# Antibody variants against a Streptomyces SH3 domain-containing protein

The target was an SH3 domain-containing protein from Streptomyces.

Target sequence: MTQTAAVSAATLTLAGAAFVLAPSASAVGTSACNSGQSFIHSPFPGHLNTGPVNLRTSPSTGSSSKGLLAKGTSLNLYCWKVDRKGDWDYAKATSGAHKNTYGWVYDKYVDWK

Starting antibody Fv, with each chain numbered sequentially: VH: EVQLVESGGGLVQPGGSLRLSCAASEFTLSDYFMSWVRQAPGKGLEWVSVIPLSGITYYADSVKGRFTISRDSSKNTLYLQMNSLRAEDTAVYYCARLEKGVGFDYWGQGTLVTVSS VL: DIQMTQPPSPLFASVGDRVTITCRASQSISFILAWYQQKPGKAPKLLIYKADTLQSGVPSRFSGSGSETEFTLTISSLQPDDFATYYCQQGFNLPLTFGQGTKVEIK

Co-folded model of the target and the binder:
């Protein structure tokens, strides 16, 4: 059974319309950015200037936390959300306890160096 | 106060080359997105190029392949190397600081480039 | 590319008038919109960013509004110093693009 034929198998009906479900376009990913989208493929290095800082699921203080990042945690910064109450950066932690985890951090806590 | 001072403009023949400089004071140029914006005589503003903090350069299609933006951190200076100049490149060239989430918050006085036979 | 459209110049007005300048984006740019003032022989000056936020040192008679595709710069009571050309600019995506400008001239 080939991939084209397997599209009709039980895996197809299970994975059919749910293939690449909007996880790649979810509101918690780069789709929530309203600035810096042109730079996603050349992310900026940065780090936290304070801690502990929440690594959040969405760019708001009311959103869930994926965990706490210590002061000095290294980041890759991909794009950001400009907001009237303060900006949020979409980042991947590149050091510390949550290494390789993506999320949102409040821009005031980030040094872009 | 933040200052940006452009230099290097002048008259040049079509096909020629020119290098513009922009000296920055009161801030570290490499900590910001730095850009060139031009304005043809009597016309509107046109973005030309940007160099973000990363150093990866971006260009308007009209100048891609002919113009090169660069910076020298030791001199706190931005450059625009312009090659294969055309009449339509005639403009005042502004050096401008692009503040993330804001816009062009500081501009130099501009330097005139005239491309004419 | 995101095209920014402003009304054709000039816009004639008198001192004391309420002046409204519109700007339309060819696609949504959220509120990542800046307004600049430019006088002859001078560099542009940032007035408003994030569509409605005044830059430091800009008089309070200037205000901005709008989001997505439609934006407005308002001068509540035009002063002699306000006769100039006004540009909108989107900061959402490269290439960064400006409107063609709207020149405010004395009536």
């Amino acid at each position: 059974m080939t991939q084209t034929a397997a599209v009709s198998a039980a895996t197809l009906t299970l994975a059919g319309a749910a293939f690449v479900l909007a996880p790649s376009a979810s509101a918690v990913g780069t789709s929530a950015c309203n600035s810096g989208q042109s730079f996603i493929h050349s992310p900026f290095p940065g780090h936290l200037n304070t801690g502990p800082v929440n690594l959040r699921t969405s760019p708001s203080t009311g959103s869930s936390s994926k965990g706490l990042l210590a002061k000095g945690t290294s980041l890759n910064l991909y794009c950001w959300k400009v907001d009237r109450k303060g900006d949020w950066d979409y980042a991947k932690a590149t050091s510390g306890a949550h290494k390789n985890t993506y999320g949102w951090v409040y821009d005031k806590y980030v040094d872009w160096k | 106060e933040v200052q940006l001072v452009e230099s290097g403009g002048g008259l040049v023949q079509p096909g020629g080359s020119l290098r513009l400089s922009c000296a920055a004071s009161e801030f570290t140029l490499s900590d910001y997105f730095m850009s060139w914006v031009r304005q043809a005589p009597g016309k509107g503003l046109e973005w030309v190029s940007v160099i973000p903090l990363s150093g990866i350069t971006y260009y308007a299609d009209s100048v891609k392949g002919r113009f090169t933006i660069s910076r020298d951190s030791s001199k706190n200076t931005l450059y625009l190397q312009m090659n294969s100049l055309r009449a339509e490149d005639t403009a005042v060239y502004y050096c401008a600081r692009l503040e993330k989430g804001v816009g062009f918050d500081y501009w130099g006085q501009g330097t005139l480039v005239t491309v004419s036979s | 590319d995101i095209q920014m459209t402003q009304p054709p110049s000039p816009l004639f007005a008198s001192v004391g008038d309420r002046v409204t300048i519109t700007c339309r984006a060819s696609q949504s740019i959220s509120f990542i919109l800046a307004w600049y003032q430019q006088k002859p022989g001078k560099a542009p000056k940032l007035l408003i960013y994030k569509a409605d936020t005044l830059q430091s040192g800009v008089p309070s008679r200037f205000s901005g509004s709008g989001s997505e595709t439609e934006f407005t710069l308002t001068i509540s009571s035009l002063q002699p110093d306000d006769f100039a050309t006004y540009y909108c600019q989107q900061g959402f995506n490269l290439p960064l693009t400006f409107g063609q400008g709207t020149k405010v001239e004395i009536k």

All structures and binding outcomes here were computed, and none were measured.

## 1. Heavy Leu53Val + light Ala51Trp

Predicted binding was much weaker. In the parent, heavy Leu53 in CDR-H2 rested against target Trp112, and light Ala51 in CDR-L2 grazed target Arg84. The variant could not be placed reliably, so shortening one side chain and enlarging the other both remained possible causes.

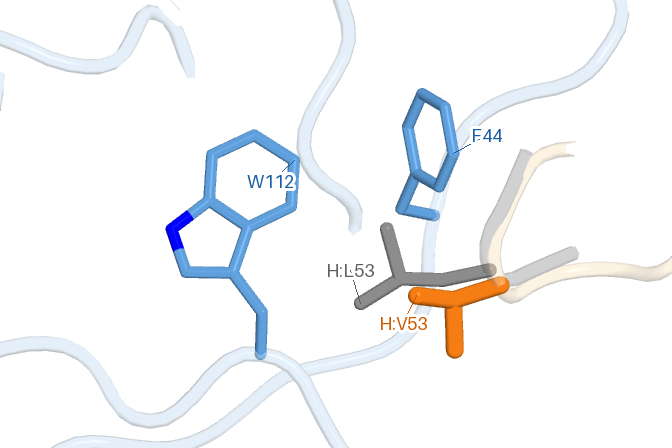
Heavy Leu53Val laid onto the parent's pose near target Phe44 and Trp112, with the old side chain gray, the new one orange and target residues blue. The close-ups each come from a single predicted structure, whose polar contacts are dashed; some don't hold up in repeat predictions, and the text doesn't count them.

## 2. Heavy Pro52Tyr + light Leu94Asn

This pair brought a large predicted loss. Heavy Pro52 had contacted target Phe39 and Phe44, while light Leu94 in CDR-L3 lay against target Ser38 and Phe39. Polar asparagine may have suited that aromatic surface poorly, but no dependable pose emerged to show it.

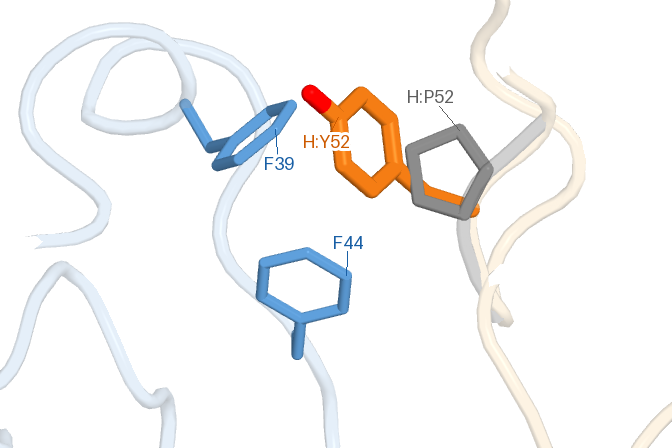
Heavy Pro52Tyr laid onto the parent's pose beside target Phe39 and Phe44.

## 3. Heavy Tyr58Asn + light Ala51Thr + light Leu94Val

The variant came out far behind in the prediction. Heavy Tyr58 and light Leu94 had both covered target Phe39, and shrinking them together may have exposed its ring. The binding geometry was too uncertain to confirm this.

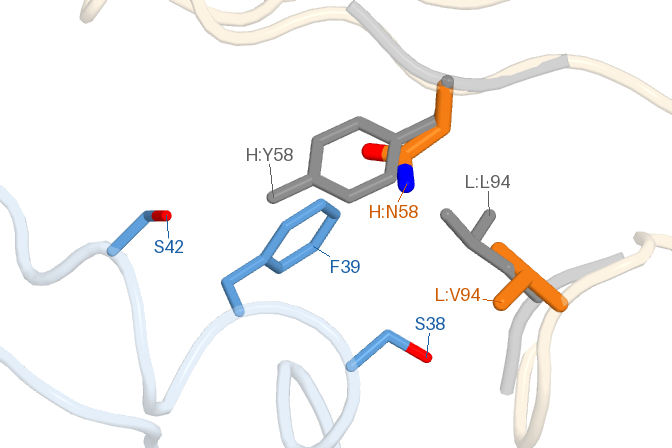
Light Leu94Val and heavy Tyr58Asn laid onto the parent's pose near target Ser38, Phe39 and Ser42.

## 4. Light Ile32Val + light Phe92Leu

The modelled interaction got weaker. Light Val32 in CDR-L1 kept target Val82 but lost Asn34, and light Leu92 exchanged target Gln37 for Ser35. Light Asn93 and Leu94 both lost hydrogen bonds to target Ser38, suggesting that CDR-L3 had settled less favorably.

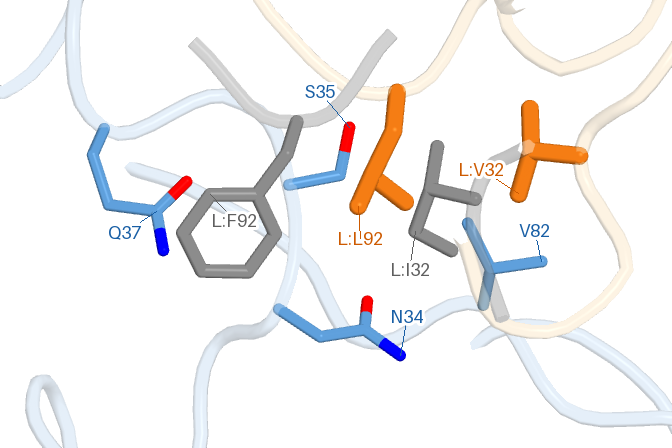
Light Phe92Leu and Ile32Val with target Asn34, Ser35, Gln37 and Val82.

## 5. Light Asp52Asn + light Phe92Asn

Predicted binding hardly changed, and the parent was kept. At light 52, a hydrogen bond replaced the salt bridge to target Arg84. Light Asn92 traded ring contacts for a hydrogen bond to the backbone of target Asn34. Heavy Lys100 gained a salt bridge to target Asp89, perhaps offsetting the losses.

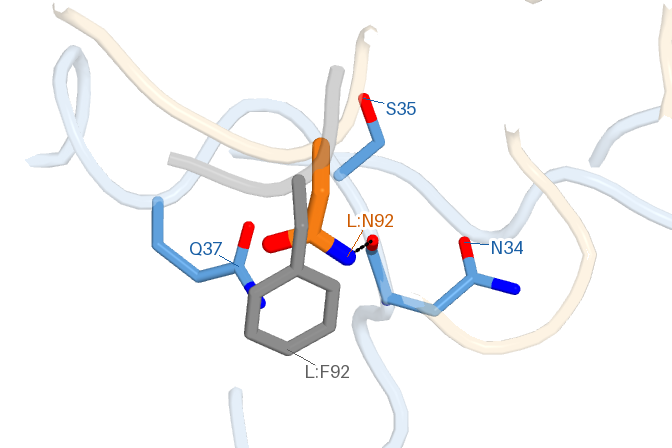
Light Phe92Asn beside target Asn34, Ser35 and Gln37.

## 6. Heavy Tyr58Ile + light Ser30Pro + light Gly91Tyr

These changes were predicted to weaken binding sharply. They removed a ring from target Phe39, eliminated the hydroxyl of a serine bonded to target Asn34, and added bulk near target Ser35. With no trustworthy pose, their effects could not be separated.

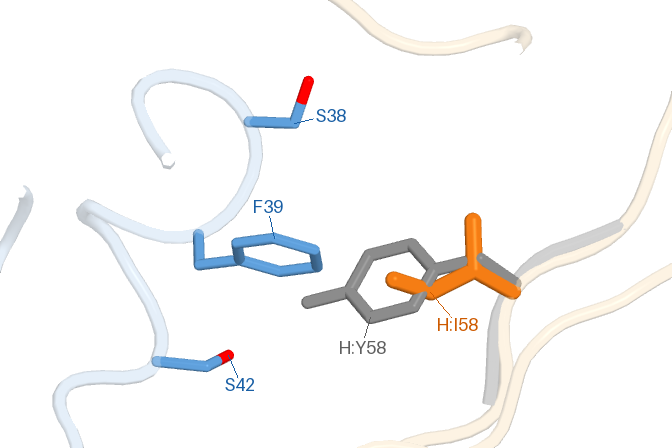
Heavy Tyr58Ile laid onto the parent's pose near target Ser38, Phe39 and Ser42.

## 7. Heavy Leu53Arg + light Leu94Ile

A large predicted loss followed. A long, charged side chain replaced the leucine against target Trp112, while the change beside target Phe39 only moved a branch point. Arginine was the more drastic substitution, but the uncertain structure left the cause open.

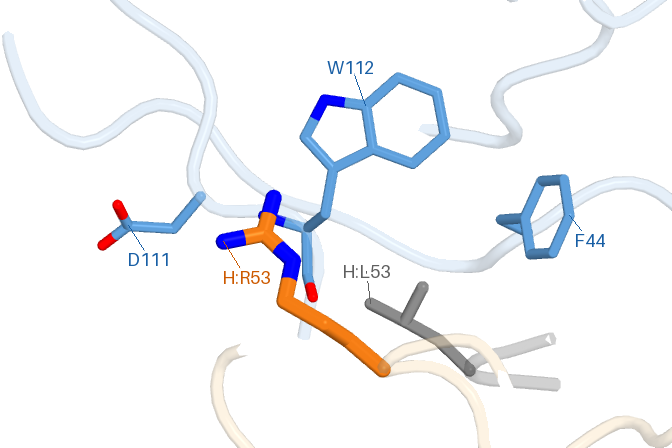
Heavy Leu53Arg with target Phe44, Asp111 and Trp112.

## 8. Heavy Pro52Thr + heavy Leu53Phe + light Ile32Glu

The modelled interaction got far weaker, and no convincing complex formed. Two CDR-H2 contacts with target aromatic rings were altered at once. Glutamate also put a charge where light Ile32 had met target Val82, plausibly a poor match for a nonpolar side chain.

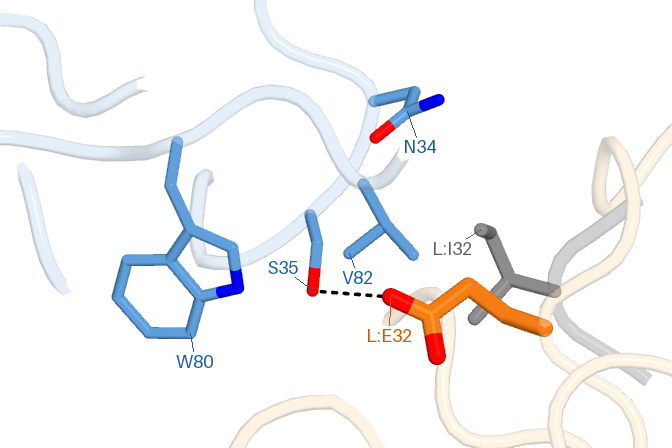
Light Ile32Glu with target Asn34, Ser35, Trp80 and Val82.

## 9. Heavy Leu53Thr + heavy Ser54Asp + light Gly91Asn

Predicted binding was much stronger, and this variant became the parent. Where leucine had only leaned on target Trp112, heavy Thr53 hydrogen-bonded to its backbone and touched target Phe44. Heavy Asp54 kept target Phe44 and added Pro45, whereas light Asn91 made only glancing contacts.

Heavy Asp31, Phe33 and Ile56 newly reached target Lys113, Ile40 and His41, respectively, although heavy Phe33 left target Phe39 and light Phe92 left target Asn34 and Gln37. Better seating of the heavy chain may explain the gain, but no change was isolated.

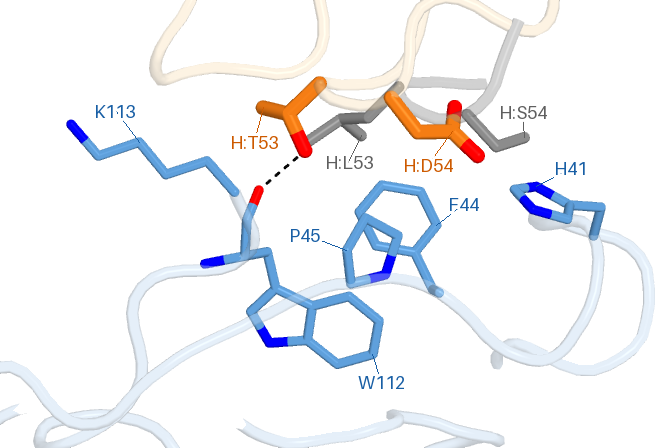
Heavy Leu53Thr and Ser54Asp with target His41, Phe44, Pro45, Trp112 and Lys113.

## 10. Heavy Pro52Tyr + light Phe31Ile

The variant came out ahead in the prediction and was carried forward. Heavy Pro52 had touched only target Phe44. Tyrosine added target Ile40 and His41 and hydrogen-bonded to the backbone of Phe39, combining a broad ring with a polar tip. Light Ile31 preserved the contacts with target Val82, Asp83 and Arg84. Heavy Leu98 gained target Phe39 as heavy Tyr58 lost it.

The same tyrosine had appeared in variant 2, so its effect apparently depended on the parent or the accompanying change.

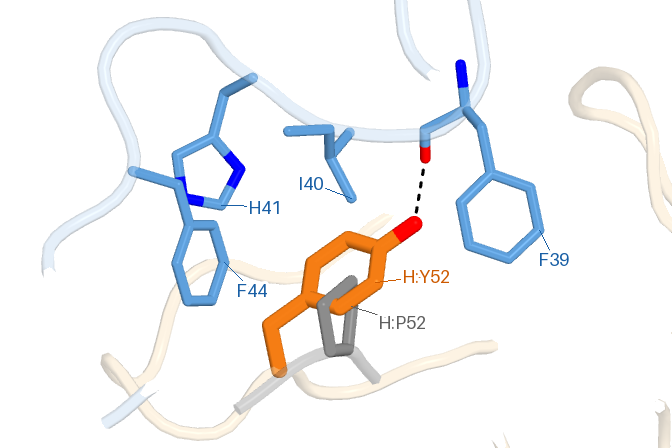
Heavy Pro52Tyr with target Phe39, Ile40, His41 and Phe44.

## 11. Heavy Thr53Asp + heavy Ile56Pro

This pair was predicted to weaken binding greatly. Heavy Asp53 lost threonine's bond to the target Trp112 backbone and its contact with Lys113, while heavy Pro56 no longer reached target His41. Heavy Tyr52 and Asp54 also lost hydrogen bonds, suggesting that the disturbance spread through CDR-H2.

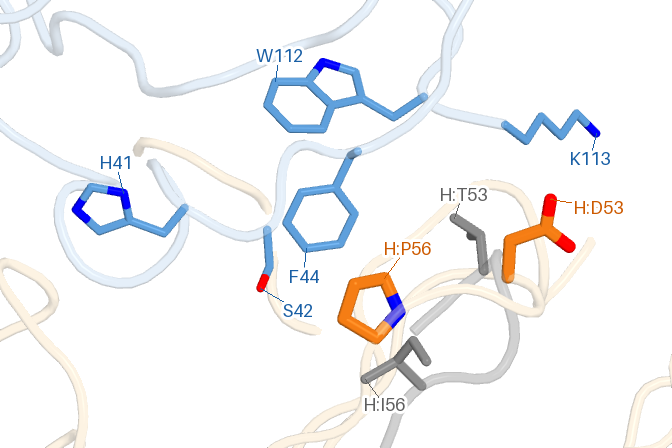
Heavy Thr53Asp and Ile56Pro with target His41, Ser42, Phe44, Trp112 and Lys113.

## 12. Light Leu94Ile + light Leu96Ala

The prediction was essentially level, and the parent stayed. Both positions lost contact with target Phe39, but light Ile94 kept the backbone-to-backbone hydrogen bond with target Ser38. The two leucine contacts thus seemed dispensable in this parent.

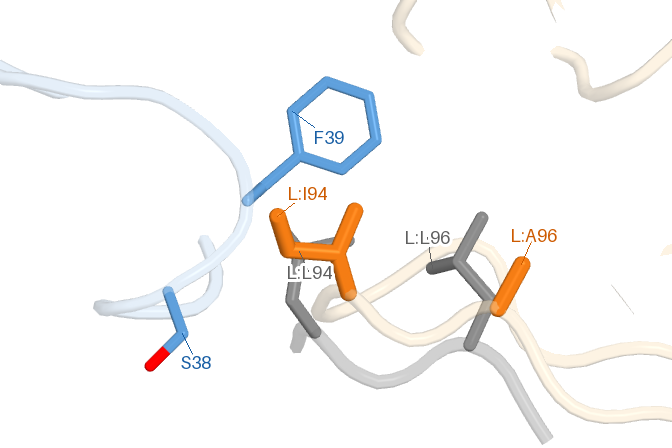
Light Leu94Ile and Leu96Ala beside target Ser38 and Phe39.

## 13. Heavy Gly101Ser + light Ile32Val

The result was a predicted gain, and both changes passed into the parent. Heavy Gly101 in CDR-H3 had only brushed target Asp87. Serine, whose hydroxyl can donate and accept hydrogen bonds, bonded to both target Trp80 and Asp87. Light Val32 retained target Val82. Serine was the likelier contributor, since valine added no contact of its own, though it was never tested alone.

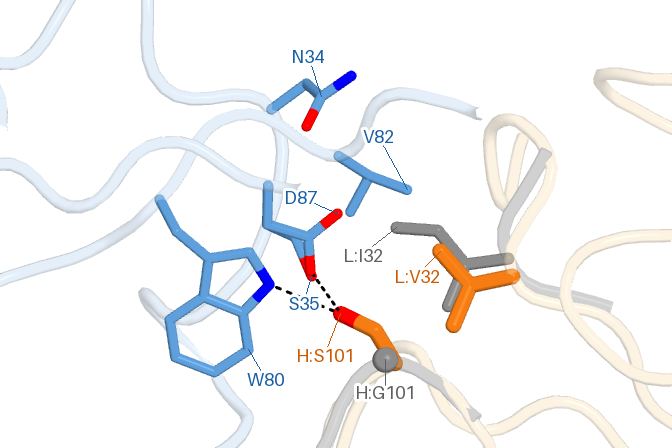
Light Ile32Val and heavy Gly101Ser with target Asn34, Ser35, Trp80, Val82 and Asp87.

## 14. Light Asp52Pro + light Phe92Tyr

Predicted binding stayed about the same, so neither change was kept. Light Pro52 still touched target Arg84 but could not form the salt bridge. Light Tyr92 retained target Asn34 and Ser35 and added a hydrogen bond to the Asn34 backbone, possibly compensating.

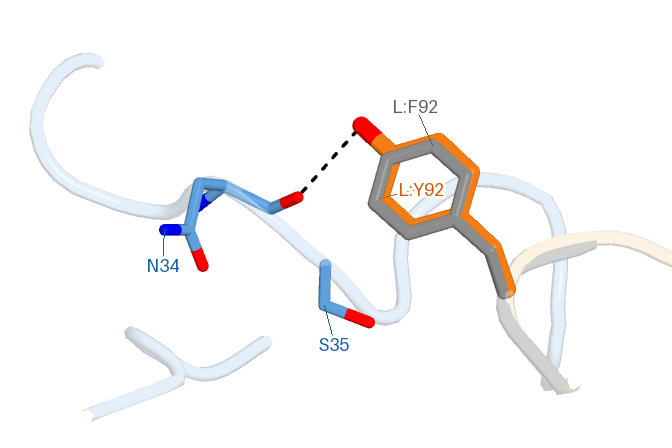
Light Phe92Tyr beside target Asn34 and Ser35.

## 15. Light Asp52Tyr + light Leu96Tyr

This variant fell far behind in the prediction. Light Tyr52 lost the salt bridge to target Arg84, and light Tyr96 lost target Phe39. Similar losses had been tolerated in variants 5, 12 and 14. Here, however, heavy Tyr52 also lost its backbone hydrogen bond and its contacts with target Ile40 and His41, suggesting that the added bulk shifted the interface.

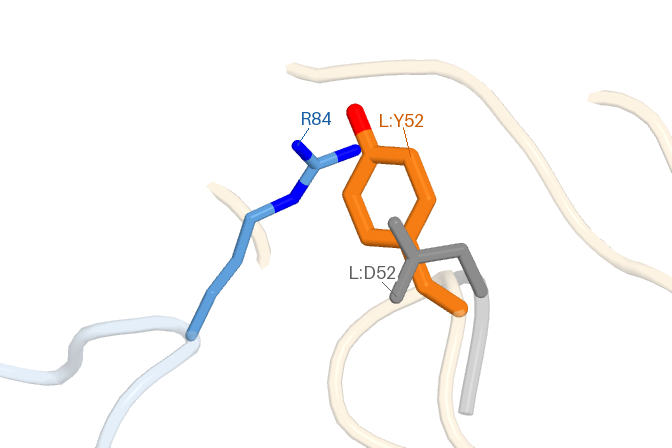
Light Asp52Tyr beside target Arg84.

## 16. Heavy Phe33Tyr + heavy Asp54Pro + light Lys50Glu

Predicted binding was far weaker. Light Lys50 had formed a salt bridge with target Asp87, which glutamate would probably repel. Proline removed the side chain bonded to target His41, and tyrosine added a hydroxyl near target Ile40 and Phe44. The pose was too doubtful to single out a cause.

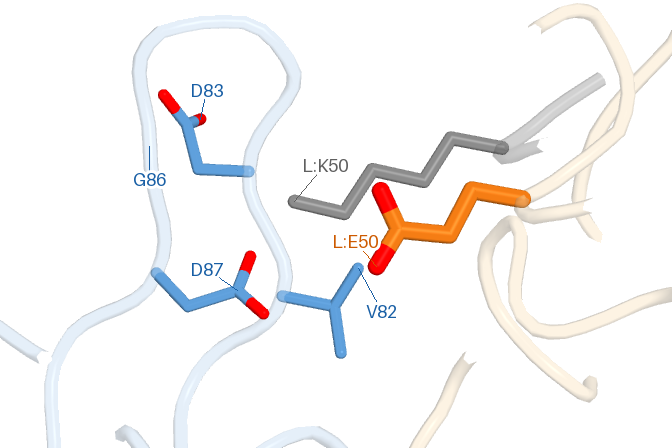
Light Lys50Glu with target Val82, Asp83, Gly86 and Asp87.

## What the predictions favored

Variant 13 was the best design, with a confidently modelled interface and much stronger predicted binding than the start. It carried heavy Pro52Tyr + Leu53Thr + Ser54Asp + Gly101Ser and light Phe31Ile + Ile32Val + Gly91Asn.

Final sequence: VH: EVQLVESGGGLVQPGGSLRLSCAASEFTLSDYFMSWVRQAPGKGLEWVSVIYTDGITYYADSVKGRFTISRDSSKNTLYLQMNSLRAEDTAVYYCARLEKSVGFDYWGQGTLVTVSS VL: DIQMTQPPSPLFASVGDRVTITCRASQSISIVLAWYQQKPGKAPKLLIYKADTLQSGVPSRFSGSGSETEFTLTISSLQPDDFATYYCQQNFNLPLTFGQGTKVEIK

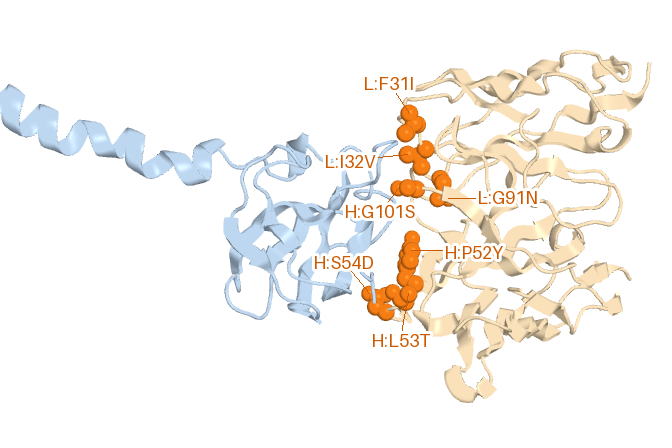
The whole final complex, with the target pale blue, the binder pale orange and side chains that differ from the start as orange spheres.

The predictions favored aromatic rings at heavy 33 and 52 against target Ile40 and Phe44, supported by hydrogen bonds from heavy Tyr52 and Thr53 to the target backbone and from heavy Asp54 to target His41. Target Trp80 and Asp87 suited a small hydroxyl-bearing residue at heavy 101. Heavy Lys100 lay against target Phe39, Trp80 and Trp112 and paired with Asp89 and Asp107. Light Lys50 matched target Asp87, and heavy Asp31 matched target Lys113.

On the light chain, aliphatic residues at 31 and 32 suited target Val82, and the backbone at 94 held target Ser38. Light 52 and 92 accepted some variation.

Because changes always came in groups, the warnings were tentative. The predictions disfavored variants with proline at heavy 54 or 56, charge or added bulk at heavy 53, glutamate at light 32 or 50, or tyrosine at light 52 and 96 together.